The starting design is a 65-residue minibinder modelled against the bacterial signal transduction protein TRAP. Its first strand pairs with a strand of the target, while its second helix and C-terminal tail lie against the neighbouring helices and sheet. All structures and binding effects described here are model predictions, and experiments could show something different.

Target sequence: MITVNIYYSGNKGNARKFAEEMNRTGIVDRIKAQPGNTRYEYFIPVDDPETILLIDSWENQEAIDKHHASEMISEITELREKYDLRMKVERYVSDELGEHDAKFIRE

Starting binder sequence: SKLQVFELIITEAGKTFSFELEYFSGDEEAIKRFSRIVEKAGRERGLSEEEVKELAKQSVDSLMH

The two are predicted to dock like this:
């Protein structure tokens, strides 16, 4: 599983307006309907209400490649430009649990 | 078109990289330059050519989410 975190920031209110428009225009629903998408959610940091965190997750790189080939990428880019946003992006891949780590997992 | 400002944190072959990119939307040459910068960083940290190409692909892909 691959997870991409995007921290959106900008002028006061712009990140929230961006996320609202992403939802209102149906882009989020279209992304979540793509094969292999397992998560596409917006969050507000407790200590920074002017930032919006996106957590998006995909089953594998093949699913991501299909997402990147879609017309939605241009739509997302246009909205990022409209709201003059800065992006901090983090990409993670699921780790395998070792024997040491297994004792911290609640069943 | 407006300036896109990214900070990217990405891991390949167990090594974590941090990149910064500013470019105008649609500037394909800026993306090619970014890809080459990423490849160079990967080589400097001992990644193979296959790993370097994968790092660059994933780095560019991460801008399109």
């Amino acid at each position: 599983m691959i997870t991409v975190n995007i921290y959106y920031s900008g002028n006061k209110g712009n990140a929230r307006k961006f996320a609202e428009e992403m939802n209102r225009t149906g882009i989020v629903d279209r992304i979540k309907a793509q094969p292999g998408n397992t998560r596409y959610e917006y969050f507000i940091p407790v200590d920074d209400p002017e930032t919006i965190l996106l957590i998006d997750s995909w089953e594998n790189q093949e699913a991501i490649d299909k997402h990147h080939a879609s017309e939605m990428i241009s739509e997302i880019t246009e909205l990022r430009e409209k709201y003059d946003l800065r992006m901090k992006v983090e990409r993670y891949v699921s780790d395998e649990l070792g024997e040491h780590d297994a004792k911290f997992i609640r069943e | 078109s407006k300036l896109q400002v990214f900070e990217l944190i990405i891991t390949e072959a167990g090594k974590t990289f941090s990149f910064e990119l500013e470019y105008f939307s649609g500037d394909e040459e800026a993306i090619k330059r970014f890809s080459r910068i990423v490849e160079k960083a990967g080589r400097e940290r001992g990644l193979s050519e296959e790993e370097v190409k994968e790092l660059a692909k994933q780095s560019v892909d991460s801008l399109m989410h």

Binder Val5, Glu7 and Ile9 form backbone hydrogen bonds along target Met87, Val89 and Arg91, with binder Phe6 and Leu8 packing against the same strand. From the second helix, Asp61 hydrogen bonds to target Gln61 and His68. The binder's terminal His65 sits among target Val4, Asp56, Trp58, Ile64 and His68. Each variant is compared with the template, the best design up to that point, and all mutations are in the binder.

The first variant, K57Y, replaces a lysine in the second helix that forms a salt bridge with target Asp65. The predicted effect is positive, and the variant becomes the template. Tyr57 hydrogen bonds to Asp65 and packs against target Gln61, while binder Asp61 and Ser62 gain polar contacts with target Arg91. Some backbone hydrogen bonds near the tail are lost. The ring may help by covering more surface while keeping a polar link to the aspartate.

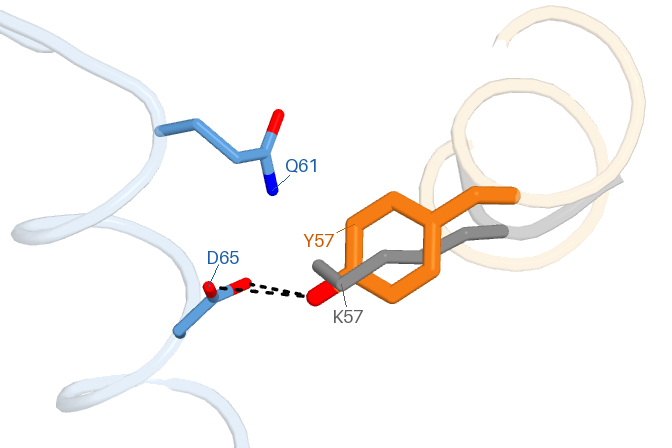
K57Y beside target Gln61 and Asp65, with the old side chain in gray, the new one in orange and target residues in blue. Here and below, any dashes link polar atoms that lie close in one sampled model; the discussion ignores those that don't recur across predictions.

The next variant combines L3P, at a loop residue with no steady target contact, and S62L, at the helix serine that hydrogen bonds to target Arg91. Computed binding goes up sharply, and both mutations are carried forward. Pro3 makes no steady contact either, but Leu62 packs against target Val4, Val89 and Arg91. Covering this largely nonpolar patch of sheet is a plausible source of the gain, although the two mutations are not tested separately.

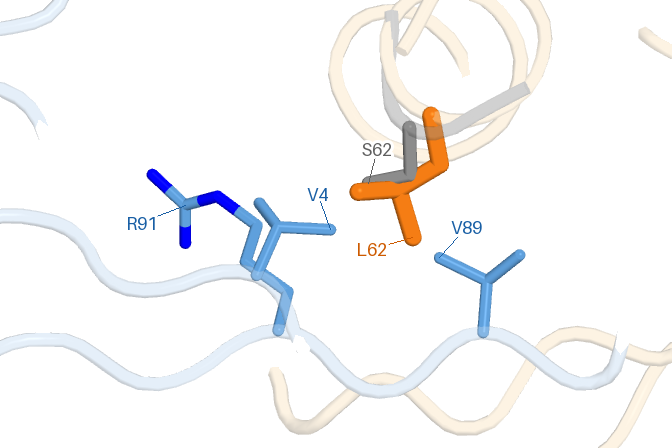
S62L with target Val4, Val89 and Arg91.

M64K changes a methionine near the end of the second helix that packs on target His68 and reaches it with a backbone hydrogen bond. Predicted affinity is higher, so Lys64 joins the template. The lysine keeps the packing but not the hydrogen bond, and no new contact explains the improvement.

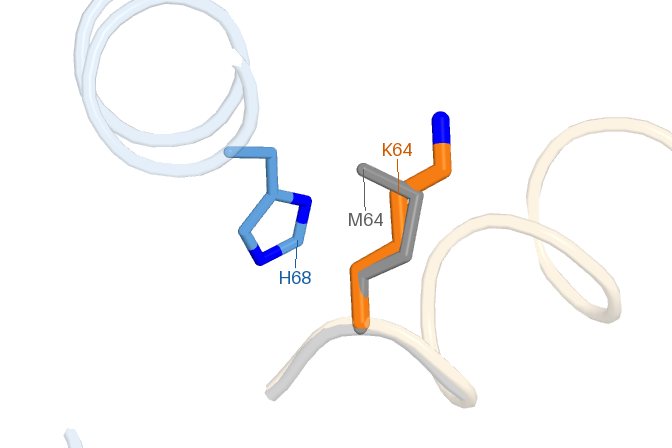
M64K next to target His68.

V5A shortens a strand residue that packs on target Arg86 and pairs through its backbone with Met87. The predicted effect is strongly negative, and Val5 stays. Ala5 keeps the backbone pairing but no longer packs on Arg86. Further along, binder Phe6 loses target Val89 and Ile9 loses its backbone bond to Arg91. Branching at the beta carbon favors strand geometry, so alanine probably costs both packing and strand stability.

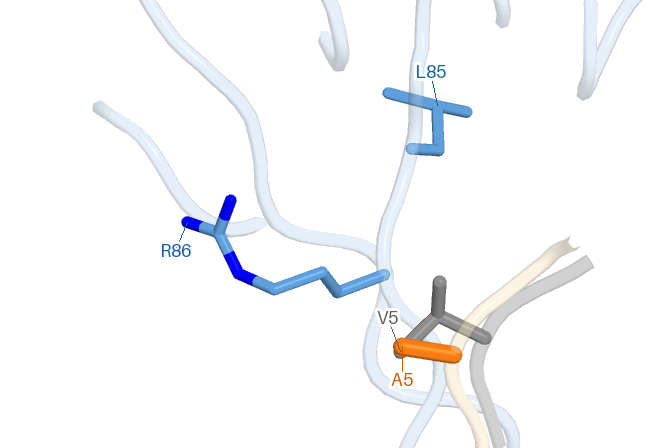
V5A with target Leu85 and Arg86.

K2H and L63E are made together. Lys2, in the N-terminal loop, packs on target Asp84 and forms a salt bridge with it, while Leu63 in the helix only grazes target Arg80. Computed binding drops steeply, and neither mutation is kept. His2 still packs on Asp84, with a hydrogen bond in place of the salt bridge, and Glu63 makes only glancing contact with Arg80 and Met87. The lost charge pair or the replacement of a hydrophobic helix residue could be responsible.

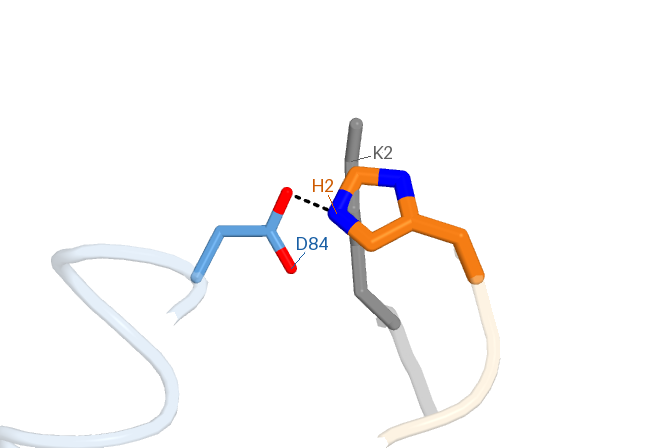
K2H near target Asp84, with the old binder laid onto the new pose.

D61E lengthens the helix aspartate that hydrogen bonds to target Gln61 and His68 and lies near the like-charged target Asp65. Predicted affinity is much lower, leaving the template unchanged. Glu61 keeps the bond to His68 and remains close to Asp65, but loses the bond to Gln61, as binder Tyr57 loses its packing there. The extra methylene apparently moves the carboxylate away from where it can serve both partners.

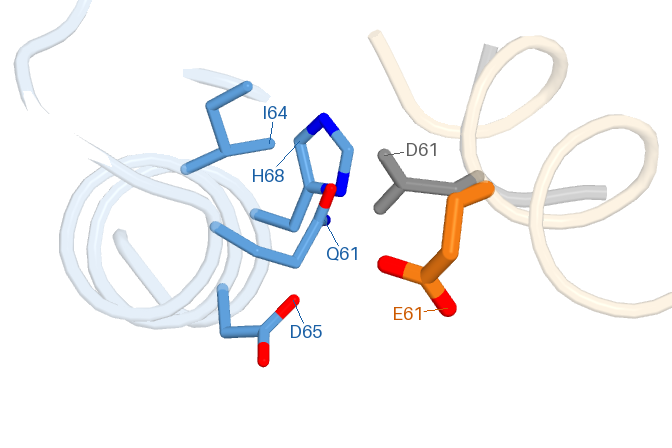
D61E among target Gln61, Ile64, Asp65 and His68.

Another variant pairs F6I with H65Q. In the template, Phe6 packs on target Met87 and Val89. His65 packs on target Val4, Ile64 and His68, hydrogen bonds to Asp56, and contacts Arg80 through a backbone hydrogen bond. The predicted effect is negative by a wide margin, and the pair is dropped. The binder's new Ile6 reaches only Met87. Gln65 shifts toward target Ile6, Met87 and Val89 and bonds to His68, giving up Asp56. Either the reduced strand packing or the lost aspartate bond may matter.

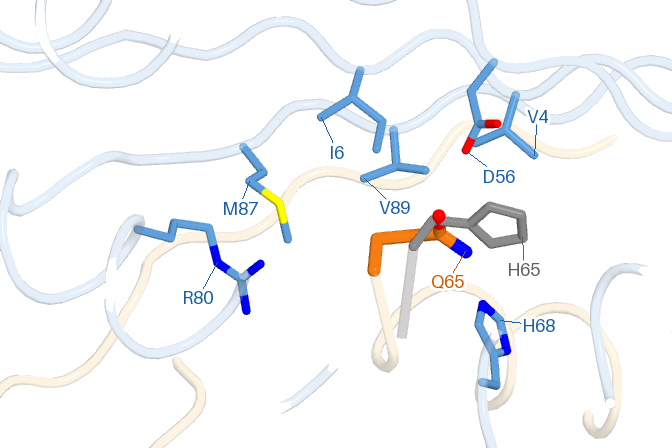
H65Q with target Val4, Ile6, Asp56, His68, Arg80, Met87 and Val89.

F6Y and E7W alter adjacent strand residues: Phe6, which rests on target Met87 and Val89, and Glu7, which pairs with their backbone and packs on target Lys88. Computed binding goes down substantially, and the template keeps both original residues. Tyr6 and Trp7 retain all of these contacts, so the local contacts do not explain the loss. Possible costs are a hydroxyl in a nonpolar spot and the removal of a negative charge beside Lys88.

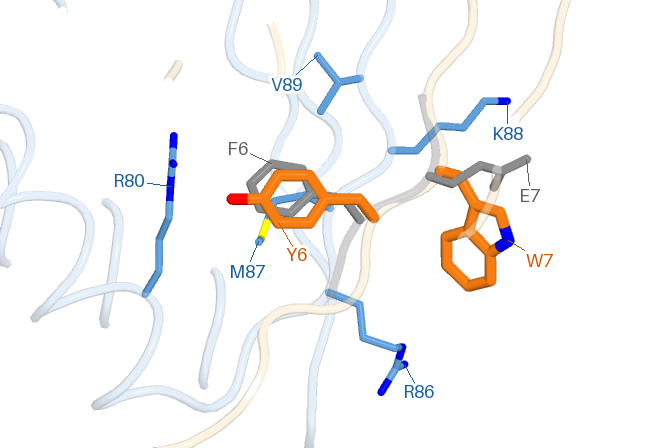
E7W and F6Y with target Arg80, Arg86, Met87, Lys88 and Val89.

S25G removes the side chain of a loop residue that only brushes target Thr77 and Glu81. Predicted affinity falls a long way, and Ser25 is retained. Gly25 is just as peripheral, while binder Gln4 trades its hydrogen bond to Glu81 for other contacts. So little changes at the mutated site that the cause may be indirect, perhaps a more flexible loop.

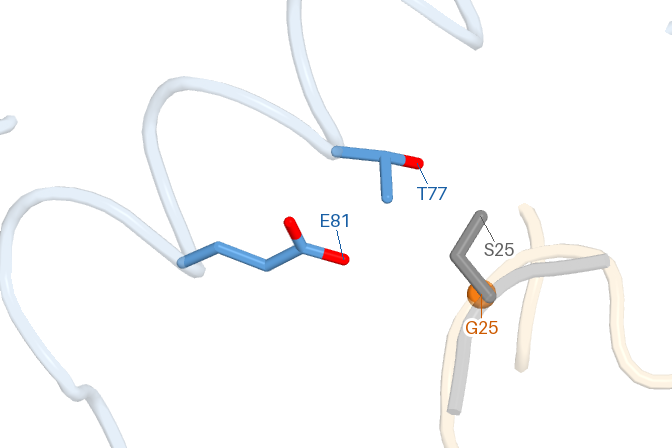
S25G near target Thr77 and Glu81.

E7K with K64F reverses the charge of the strand residue lying on target Lys88 and puts an aromatic ring in place of the lysine on target His68. The result is a large decrease in computed binding, and the variant is set aside. Lys7 keeps the strand pairing and packing, and Phe64 adds packing on target Ile73 and a backbone hydrogen bond to His68. Repulsion between Lys7 and Lys88 is a reasonable suspect, but the effect of Phe64 cannot be separated from it.

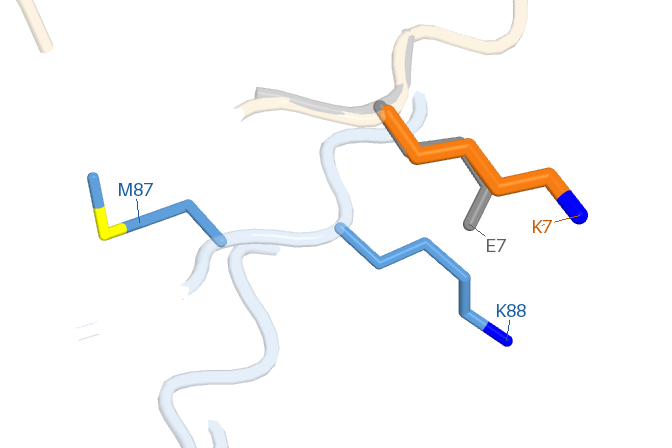
E7K with target Met87 and Lys88.

H65W enlarges the terminal histidine, which lies against target Val4, Ile64 and His68 and hydrogen bonds to Asp56. The predicted effect is strongly negative, so His65 remains. Trp65 packs more widely, adding target Ile6, Asp56 and Trp58, but it lacks the hydrogen bond to Asp56. Binder Ile9 also loses its backbone bond to Arg91. As with Gln65, the aspartate loses its partner, which suggests that this pocket needs a well-placed polar group more than added bulk.

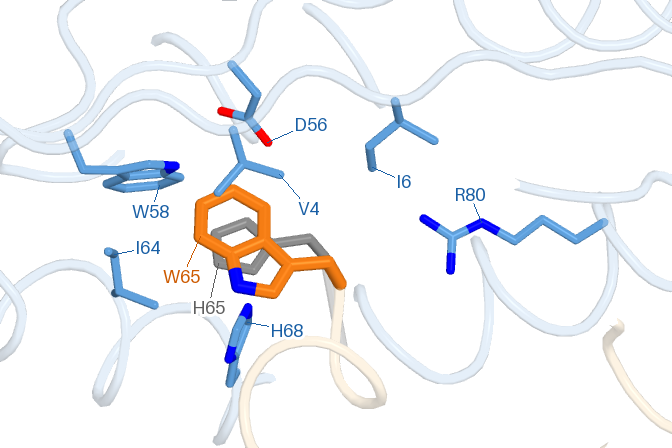
H65W among target Val4, Ile6, Asp56, Trp58, Ile64, His68 and Arg80.

L62E places a charge at the helix position that packs on target Val4, Val89 and Arg91. Predicted affinity is far lower, and Leu62 is kept. Glu62 still touches Val89 and Arg91 but loses Val4, and it forms no salt bridge with the arginine, although binder Asp61 does. The Ile9 backbone bond to Arg91 disappears as well. A carboxylate is probably costly to bury against valine, and this single mutation supports a hydrophobic role for position 62.

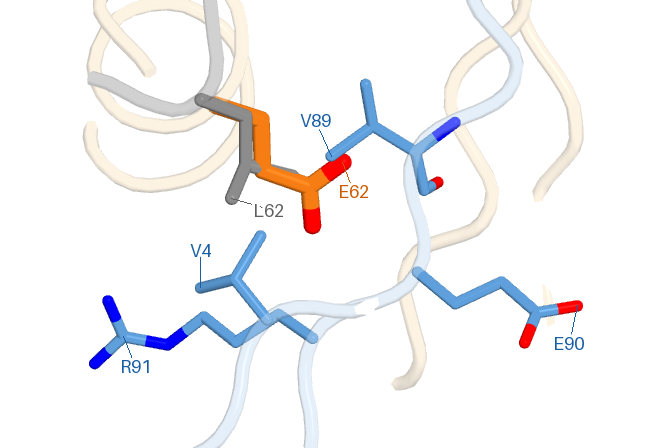
L62E with target Val4, Val89, Glu90 and Arg91.

F24V reduces the size of a loop residue that has no steady contact with the target. Computed binding goes up, and this variant is the new template. Val24 makes no steady contact either. Binder Gln4, however, exchanges its hydrogen bond to Glu81 for one to the Arg80 backbone and packs on both target residues, while Lys2 and Phe6 lose some packing. The benefit seems indirect, perhaps from the way the smaller side chain lets the start of the strand settle.

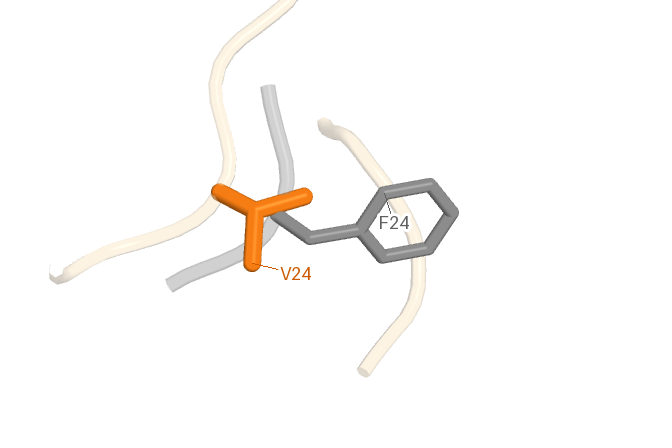
F24V, with no target residue close enough to be drawn.

V5T introduces a hydroxyl at the strand position that packs on target Arg86 and pairs with Met87. Predicted affinity is essentially unchanged, and the template keeps valine. Thr5 preserves both interactions. Set beside the alanine result, this suggests that the position depends on a beta-branched shape more than on strict hydrophobicity.

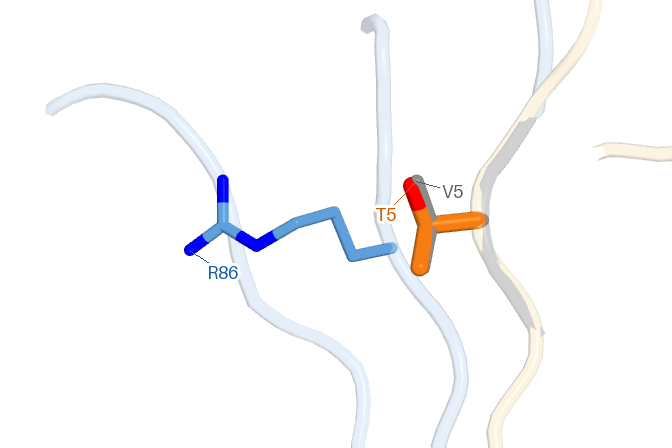
V5T against target Arg86.

D61E is tried again on the Val24 template, where Asp61 still hydrogen bonds to target Gln61 and His68. Computed binding goes down, and the aspartate stays. Glu61 bonds to His68 and packs on it, but again misses Gln61 and remains near target Asp65. The same loss in two backgrounds strengthens the inference that side-chain length matters here.

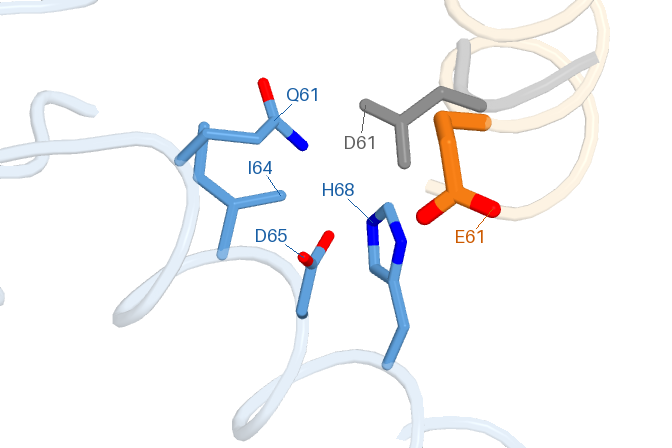
D61E on the Val24 template, with target Gln61, Ile64, Asp65 and His68.

Q4I replaces a strand glutamine that hydrogen bonds to the backbone of target Arg80 and Leu85 and packs on Arg80, Glu81 and Met87. The predicted effect is negative, and Gln4 is retained. The isoleucine keeps the packing, but its side chain cannot form hydrogen bonds. Leaving those backbone groups without the amide is the likely cost.

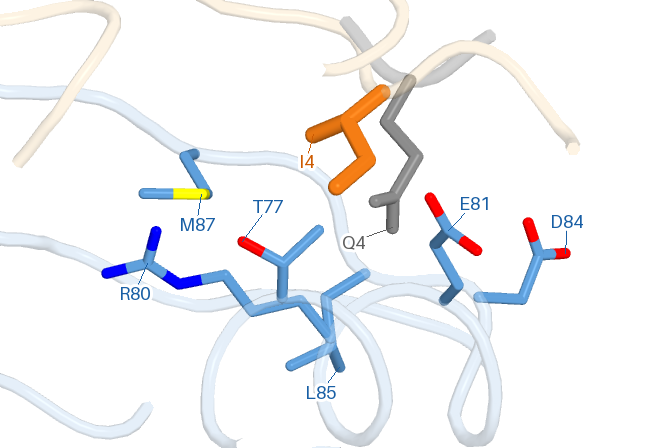
Q4I with target Thr77, Arg80, Glu81, Asp84, Leu85 and Met87.

Q58E converts the helix glutamine that packs on target Arg91 and hydrogen bonds to it into an acid. Computed binding stays about level, and the mutation is not adopted. Glu58 keeps the packing and forms a salt bridge with Arg91. The greater cost of desolvating a charge may offset the attraction, making the two side chains roughly equivalent.

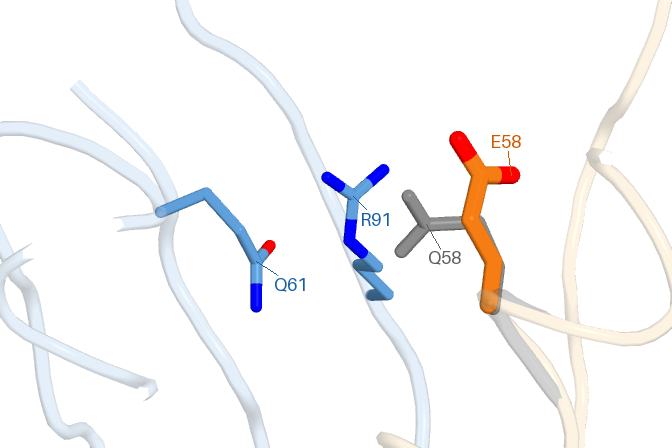
Q58E with target Gln61 and Arg91.

The best design overall is the Val24 template, carrying L3P, F24V, K57Y, S62L and M64K. Its predicted affinity is far higher than that of the starting design, and its interface is modelled with confidence. Of the changed residues, only Leu62 is among the steady contacts in the final model, so the lasting roles of the others, including Tyr57 and Lys64, are less clear.

Final binder sequence: SKPQVFELIITEAGKTFSFELEYVSGDEEAIKRFSRIVEKAGRERGLSEEEVKELAYQSVDLLKH

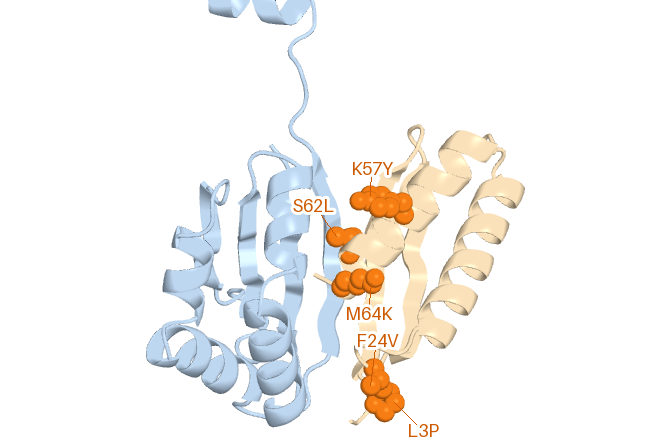
The whole final complex, with the target in pale blue, the binder in pale orange and the side chains that differ from the start as orange spheres.

Against this target, the predictions favor a binder strand that pairs with Met87, Val89 and Arg91, supported by a helix that covers the adjacent sheet. Along the strand, they favor glutamine at binder position 4 to bond with the target backbone, and valine or threonine at position 5 against Arg86. Phe6 on Met87, Glu7 beside Lys88 and Lys2 at Asp84 are worth keeping, although each is changed only alongside another mutation. In the helix and tail, the preferred residues are leucine at 62 over target Val4 and Val89, a short aspartate at 61 between target Gln61 and His68, glutamine or glutamate at 58 for Arg91, and histidine at 65 to bond with Asp56. The predictions argue against alanine at 5, a nonpolar residue at 4, a longer acid at 61, an acid at 62 and added bulk that sacrifices the hydrogen bond at 65. Loop positions also matter despite little target contact, with valine favored over phenylalanine at 24 and glycine disfavored at 25.